Redesigning an antibody Fv against a Mammaliicoccus pathogenicity island protein

The target was a pathogenicity island protein from Mammaliicoccus, with the sequence: MECTKVHKQLRQIGMLTGIEDEMYMFAISHVSTIYLELKDGKWHCWRERYQVDKPTDIKLISSDSDFNTVKREMKKYIDYCNKYWNTK

The starting Fv, numbered sequentially along each chain, was: VH: EVQLVESGGGLVQPGGSLRLSCAASGFTFSDYHMTWVRQAPGKGLEWIGYINSDGSRIYYASWAKSRSTISRDTSKNTVYLQMGSLRAEDMAVYYCARGNSDLYGALDAWGQGTTVTVSS VL: AIRMTQSPSSFSASTGDRVTITCQASESIQQFLSWYQQKPGKAPKLLIYYASKLQSGVPSRFSGSGSGTDFTLTISSLQPEDFATYYCAQSLGPSALFIVFGGGTKVEIK

Predicted complex (target, then binder):
């Protein structure tokens, strides 16, 4: 299967590949991961954070049929998280 | 003592289906992700699918997606694998394993496995 | 999907030898790699997680190293009970999603 434009762009951001062109991950921390999934023609981006003795905390980041819209919102969130870590 | 015990294996006809159970004990079942892995005779390990700790996320290997269902029942501390349209290549030992987020997703406990034989 | 390539597929070694097994991912998996030991007729057992962290109860002669695409399992002084097949496995992120196993490396005692 040939690499697609979407796959190449997501790898350039540093995403881990679950299913090429369908499911990607970016580890924010030991307990937090951003997921990006194509489902029913729409891209869905959310973050899951593992919590001891509590349900996983889920935050919707973006959901849209337009890949570039979801990619932009996801990248903004990643950049925010990286800035937060650098400021302590 | 942490234990995972698979059951439901046996002889199955081609085109048939299986329903495997994995009973968990000795740990807080709701804190762990559960995974199914199989191993054909003389072959390596093959991931089948995954269900997260609260059951909200379920994912499958691409080859398994169309014919498999993973579920969990917290009241029974049990995870299940249902698989249909069985073929000779599905003959394997089927393991359940728990995934541990504190160990970066590693499978830190495994069952003994249950054997599925596909006649033909 | 990501591919995990283990080498060698098998080899023989003597008690006391330093043994090195390698695992290569087709794309970076950061440090989300685990090592498992499997003896004949038994389930796999976790040895190493997060590329280099030793699981509780595993002898200190086992160690792991690497990040990105290239990973190594080392047994500093091979013991008779270390005769087994070793598997690397990638698990994406802390959720253990989309696990891909290497093909395995069989270690035989001379």
């Amino acid at each position: 299967m040939e690499c697609t434009k979407v796959h190449k762009q997501l790898r350039q951001i540093g995403m881990l590949t679950g299913i090429e062109d369908e499911m990607y991950m970016f580890a924010i921390s030991h307990v937090s991961t951003i997921y990006l999934e194509l489902k029913d023609g729409k891209w869905h981006c959310w973050r899951e954070r593992y919590q001891v003795d509590k349900p996983t905390d889920i935050k919707l980041i973006s959901s849209d049929s337009d890949f570039n819209t979801v990619k932009r919102e996801m990248k903004k969130y990643i950049d925010y998280c990286n800035k937060y870590w650098n400021t302590k | 003592e942490v234990q995972l015990v698979e059951s439901g294996g046996g002889l199955v006809q081609p085109g048939g289906s299986l329903r495997l159970s994995c009973a968990a004990s000795g740990f807080t079942f709701s804190d762990y992700h559960m995974t199914w892995v199989r191993q054909a005779p003389g072959k390596g390990l093959e991931w089948i699918g995954y269900i997260n700790s609260d059951g909200s996320r379920i994912y499958y290997a691409s080859w398994a997606k169309s014919r498999s269902t993973i579920s969990r029942d917290t009241s029974k501390n049990t995870v299940y694998l249902q698989m249909g349209s069985l073929r000779a290549e599905d003959m394997a030992v089927y393991y359940c394993a728990r995934g541990n987020s504190d160990l970066y997703g590693a499978l830190d406990a495994w069952g003994q496995g249950t054997t599925v034989t596909v006649s033909s | 999907a990501i591919r995990m390539t283990q080498s060698p597929s098998s080899f023989s070694a003597s008690t006391g030898d330093r043994v090195t097994i390698t695992c290569q991912a087709s794309e970076s998996i950061q440090q989300f790699l685990s090592w498992y030991q499997q003896k004949p007729g038994k389930a796999p057992k976790l040895l190493i997680y997060y590329a280099s962290k030793l699981q509780s109860g595993v002898p200190s002669r086992f160690s792991g190293s690497g990040s990105g695409t290239d990973f190594t399992l080392t047994i500093s002084s091979l013991q008779p009970e270390d005769f087994a097949t070793y598997y690397c496995a990638q698990s994406l992120g802390p959720s253990a999603l989309f696990i891909v196993f290497g093909g395995g490396t069989k270690v035989e005692i001379k």

Every structure and binding outcome here came from computation, and none was measured.

In the first step, predicted affinity after heavy-chain S56Y/R57I/Y59W stood far below that of the starting design, which remained the incumbent. Heavy-chain R57 had rested on target W46 and formed a salt bridge with target E48, Y59 had lain against target M23, and S56 had made no steady contact. The mutant could not be placed reliably. Losing the charge or adding bulk may have hurt, but the effects could not be separated.

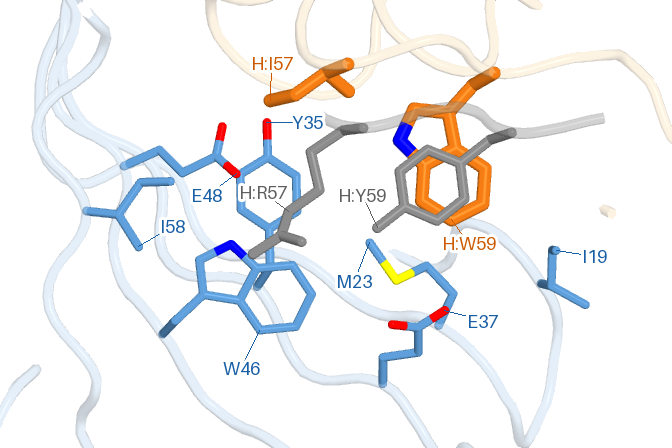
Heavy-chain Y59W and R57I, with old side chains gray and new ones orange, beside target residues in blue, including M23, E37, W46 and E48. Only one of the repeated predictions is pictured each time, with dashes for its possible hydrogen bonds; the discussion ignores those that don't recur across predictions.

With light-chain L92I, predicted binding went up, and this design became the incumbent. Both side chains packed against target L16 and M25. Since the partners were unchanged, the likely gain was in shape, with the beta-branched isoleucine fitting this hydrophobic patch better.

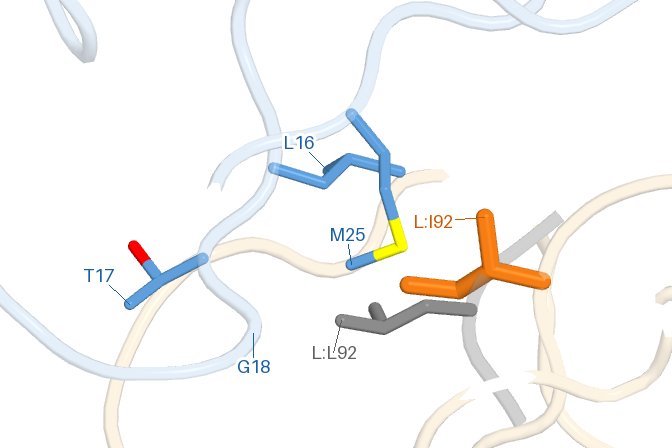
Light-chain L92I beside target L16, T17, G18 and M25.

Modelled binding after heavy-chain S101P with light-chain F32W/L97I improved, and all three mutations were carried forward. The proline kept the serine's contact with target Y50, and the isoleucine stayed on target Y35. The tryptophan retained target A27 while exchanging L16 for H30. Target Y50 also gained a hydrogen bond from heavy-chain D102 and packing from light-chain P94. Light-chain I2 replaced Q30 against target L16, and light-chain S95 lost its hydrogen bond to target Y35. A stiffer loop and a broader ring may both have helped, though this step isolated neither.

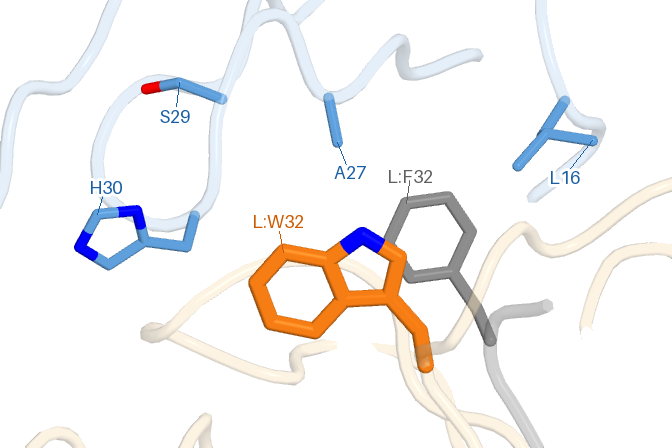
Light-chain F32W beside target L16, A27, S29 and H30.

Relative to the incumbent, heavy-chain P101V made the Fv a poorer predicted binder. Valine still reached target Y50, but the hydrogen bonds from heavy-chain D102 to target Y50 and from light-chain S95 to target E48 disappeared. Heavy-chain D31 also came near the like charge of target D53. This suggested that proline mattered for the way it held CDR-H3.

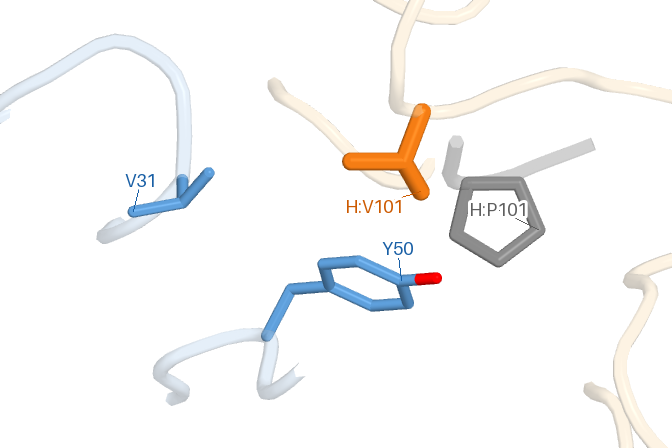
Heavy-chain P101V beside target V31 and Y50.

For the Fv carrying light-chain F98L, computed association was disfavored relative to the incumbent. The phenylalanine had spanned target G18, I19, M23 and M25, whereas leucine no longer reached M25. The smaller side chain probably covered too little of this nonpolar sheet surface.

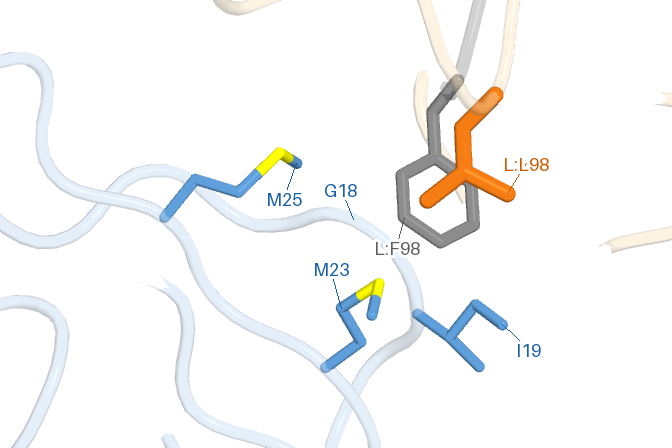
Light-chain F98L beside target G18, I19, M23 and M25.

Upon light-chain F98Y, the complex was predicted to form far less readily. Tyrosine touched the same target residues as phenylalanine, so the contacts did not explain the drop. One possibility was the cost of burying a hydroxyl in nonpolar surroundings.

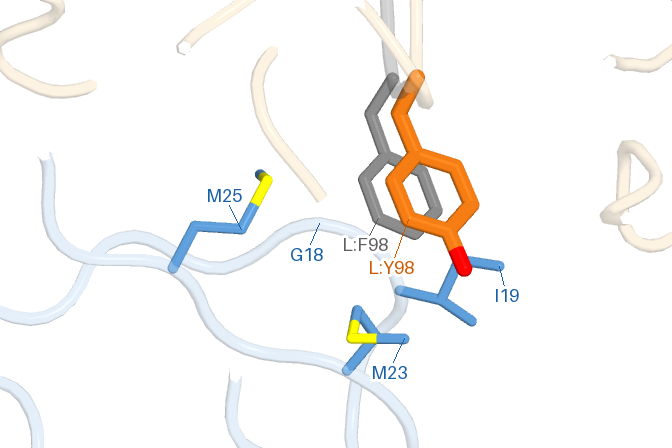
Light-chain F98Y beside target G18, I19, M23 and M25.

Expected affinity after light-chain W32Y stood below that of the incumbent. The tryptophan had lain against target A27 and H30, while tyrosine took target L16 and A27, as the original phenylalanine had. The pose shifted, and heavy-chain D102 lost its hydrogen bond to target Y50. The larger indole seemed better able to reach target H30 and steady the Fv.

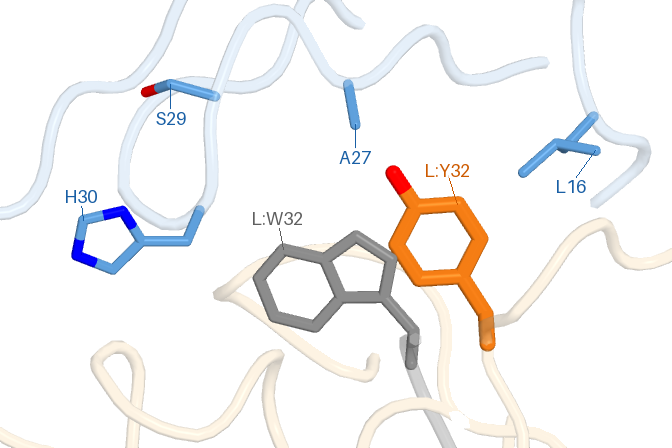
Light-chain W32Y beside target L16, A27, S29 and H30.

With heavy-chain Y59N and light-chain E27R/S28F, predicted binding went down sharply. Heavy-chain Y59 had packed against target M23 and E37 and hydrogen-bonded to the latter. Light-chain E27 had leaned on target L16, which light-chain S28 only grazed. No dependable pose emerged, so repulsion between the new arginine and target R11 remained a guess.

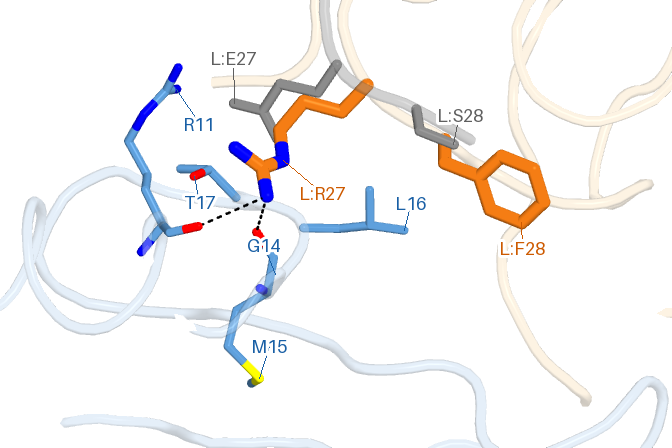
Light-chain E27R and S28F beside target residues including R11, L16 and T17.

Modelled binding after heavy-chain Y59N alone was greatly reduced, so this mutation could have sufficed for the preceding loss. Asparagine gave up target E37 and only brushed target M23. The Fv shifted, bringing heavy-chain D31 against the like charge of target D53 and taking light-chain W32 off target H30. A short polar side chain apparently could not replace the tyrosine's packing.

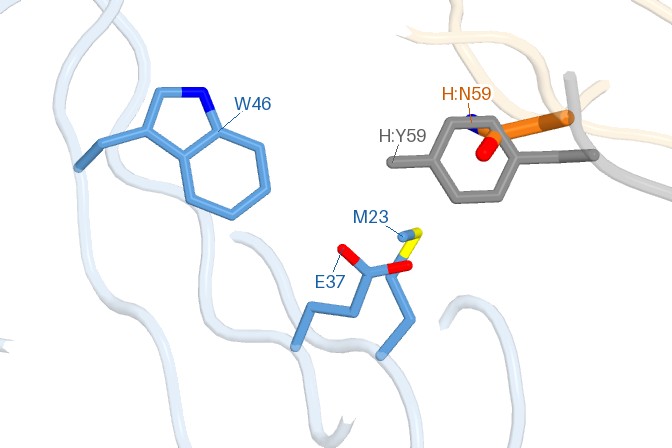
Heavy-chain Y59N beside target M23, E37 and W46.

Relative to the incumbent, heavy-chain D102W with light-chain Q30Y/I97M/F98I made a much poorer predicted binder. The step removed the carboxylate that bonded to target Y50, the isoleucine on target Y35, the ring over target M23 and M25, and a glutamine that scarcely met target A27. The resulting pose was too uncertain to interpret, and no single mutation could be blamed.

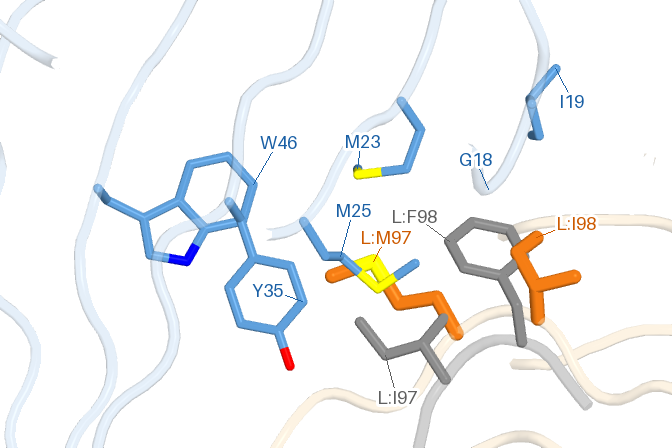
Light-chain F98I and I97M beside target residues including I19, M23, M25 and Y35.

For the Fv carrying heavy-chain Y104P, predicted association was less favorable than for the incumbent. The tyrosine had packed against target H30. Proline met target Y50 instead, and heavy-chain D102 lost its hydrogen bond there. Light-chain Y50 picked up packing on target H30 and a hydrogen bond to its backbone, but this apparently did not make up for the missing ring or an altered loop.

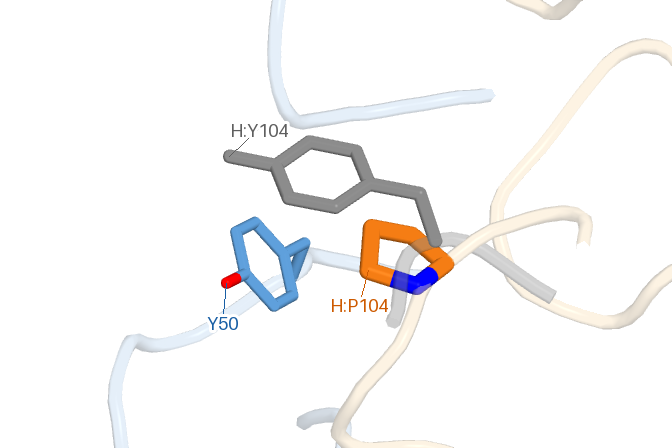
Heavy-chain Y104P beside target Y50, with the old binder laid onto the new pose.

Upon heavy-chain D102E with light-chain I92T/F98I, the modelled complex formed less readily. The longer glutamate still touched target Y50 but lost the hydrogen bond. Threonine kept target M25 and gave up L16, while the new isoleucine kept target G18 and I19 and gave up both methionines. New hydrogen bonds to target R11 and Y35 seemed insufficient to offset these combined losses.

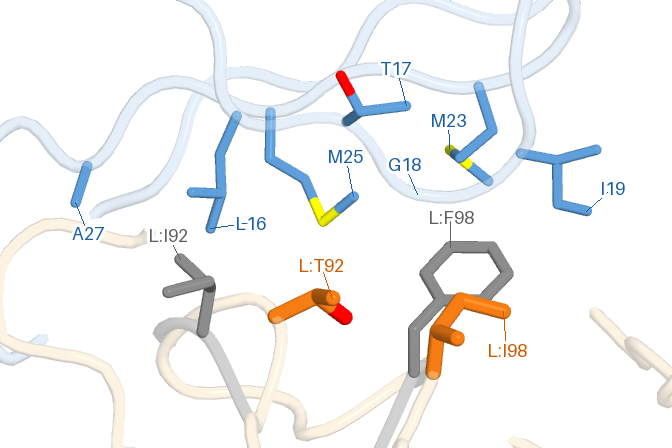
Light-chain F98I and I92T beside target residues including L16, I19, M23 and M25.

Predicted affinity after heavy-chain G99I stood above that of the incumbent, and the mutation was kept. Neither residue made steady contact with the target, so direct contacts offered no explanation. Replacing a flexible glycine may have braced the base of CDR-H3.

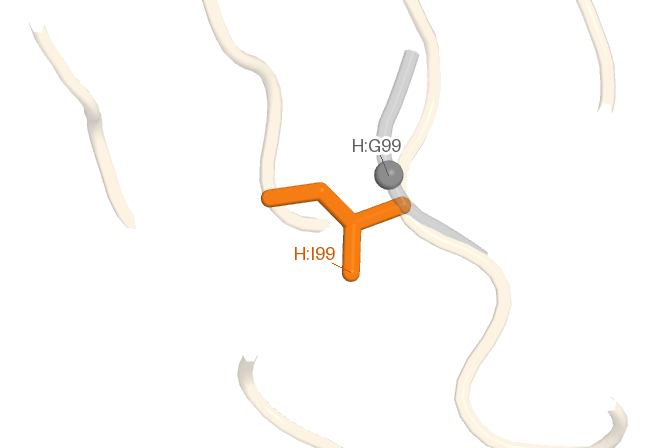
Heavy-chain G99I, with no target residue near enough to be drawn.

With light-chain I92V/I97N/F98Y, computed binding went down steeply. Valine lost the isoleucine's contact with target L16, asparagine remained on target Y35, and tyrosine lost the phenylalanine's contact with target M25. The pose moved, breaking hydrogen bonds to target Y50 and the T17 backbone. Light-chain F98Y had already been very costly alone and could have accounted for much of this.

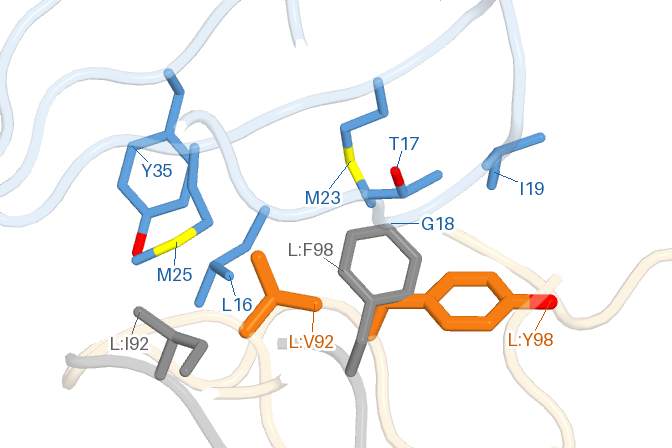
Light-chain F98Y and I92V beside target residues including L16, M23, M25 and Y35.

Predicted binding after heavy-chain Y59M was essentially unchanged, and the incumbent stayed. Methionine kept target M23 but lost the packing and hydrogen bond to target E37. Elsewhere, light-chain I2 gained a backbone hydrogen bond with target T17, and light-chain F98 left target M23. Set beside the asparagine result, this suggested that nonpolar reach mattered more here than the hydroxyl.

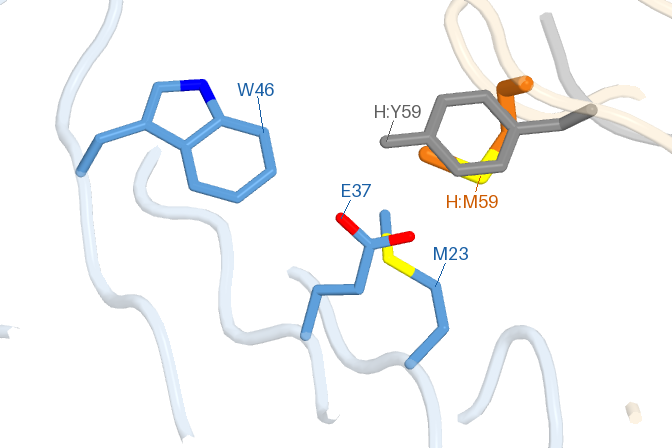
Heavy-chain Y59M beside target M23, E37 and W46.

Relative to the incumbent, heavy-chain R57T with light-chain E27D/G93A/F98G made a far poorer predicted binder. Heavy-chain R57 had paired with target E37 and rested on target W46. Light-chain E27 had formed a salt bridge with target R11 and hydrogen bonds with target T17, while light-chain G93 had grazed target T33 and light-chain F98 had covered the methionine patch. The Fv adopted a different pose in which none of the new residues held the target, probably because several anchors went at once.

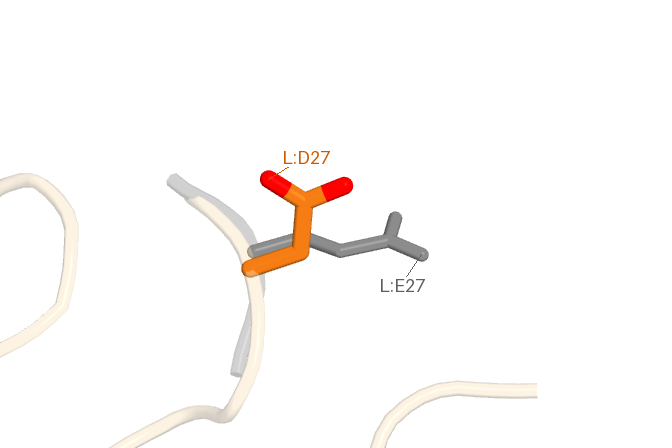
Light-chain E27D, with the old binder laid onto the new pose and no target residue near enough to be drawn.

For the Fv carrying heavy-chain H33N/I58T/Y59M and light-chain Q30G, computed association was favored over the incumbent, and all four mutations were kept. Methionine packed against target M23 and E37 without the tyrosine's hydrogen bond. Heavy-chain positions 33 and 58 had no steady contact before or after, and the glycine gave up only a glancing touch on target A27. Light-chain I2 gained a backbone hydrogen bond with target T17 and light-chain I97 reached target M23, while heavy-chain R57 lost its salt bridge to target E37. Since Y59M alone had been neutral, the gain presumably needed at least one of the other mutations, acting indirectly.

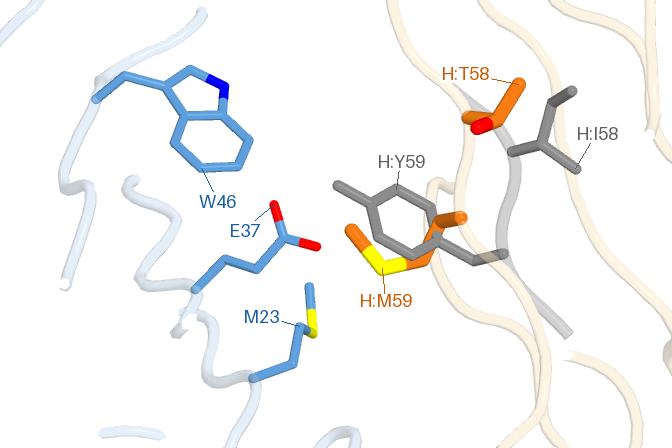
Heavy-chain Y59M and I58T beside target M23, E37 and W46.

That design was the best overall and was predicted to bind far better than the start. It carried heavy-chain H33N/I58T/Y59M/G99I/S101P and light-chain Q30G/F32W/L92I/L97I: VH: EVQLVESGGGLVQPGGSLRLSCAASGFTFSDYNMTWVRQAPGKGLEWIGYINSDGSRTMYASWAKSRSTISRDTSKNTVYLQMGSLRAEDMAVYYCARINPDLYGALDAWGQGTTVTVSS VL: AIRMTQSPSSFSASTGDRVTITCQASESIGQWLSWYQQKPGKAPKLLIYYASKLQSGVPSRFSGSGSGTDFTLTISSLQPEDFATYYCAQSIGPSAIFIVFGGGTKVEIK

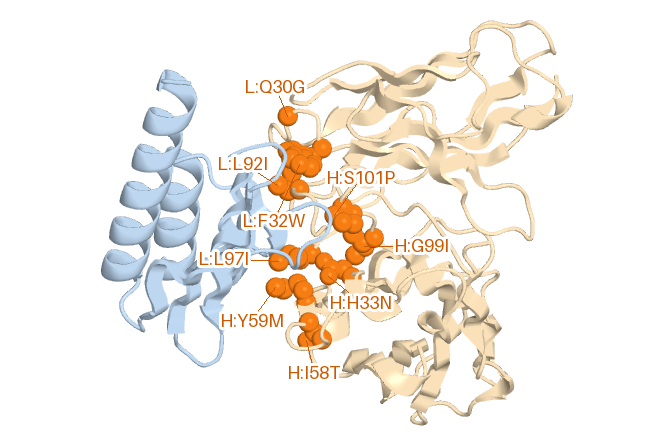
The whole final complex, with the target pale blue, the binder pale orange and side chains that differ from the start as orange spheres.

Overall, the predictions favored close nonpolar coverage of the target's sheet by the light chain: F98 on target G18, I19, M23 and M25, I92 on target L16, M25 and A27, and I97 on target M23 and Y35. They preferred large aromatics, light-chain W32 and heavy-chain Y104, against target H30, and tyrosine or methionine at heavy-chain 59 against target M23. In CDR-H3 they favored I99, P101 and D102, the last hydrogen-bonded to target Y50. The best model also kept light-chain E27 on target R11 and T17 and heavy-chain R57 on target W46, though neither was mutated alone. The changes to avoid, by these predictions, were a smaller side chain or an added hydroxyl at light-chain 98, a short polar residue at heavy-chain 59, a smaller ring at light-chain 32, and valine at heavy-chain 101 or proline at heavy-chain 104.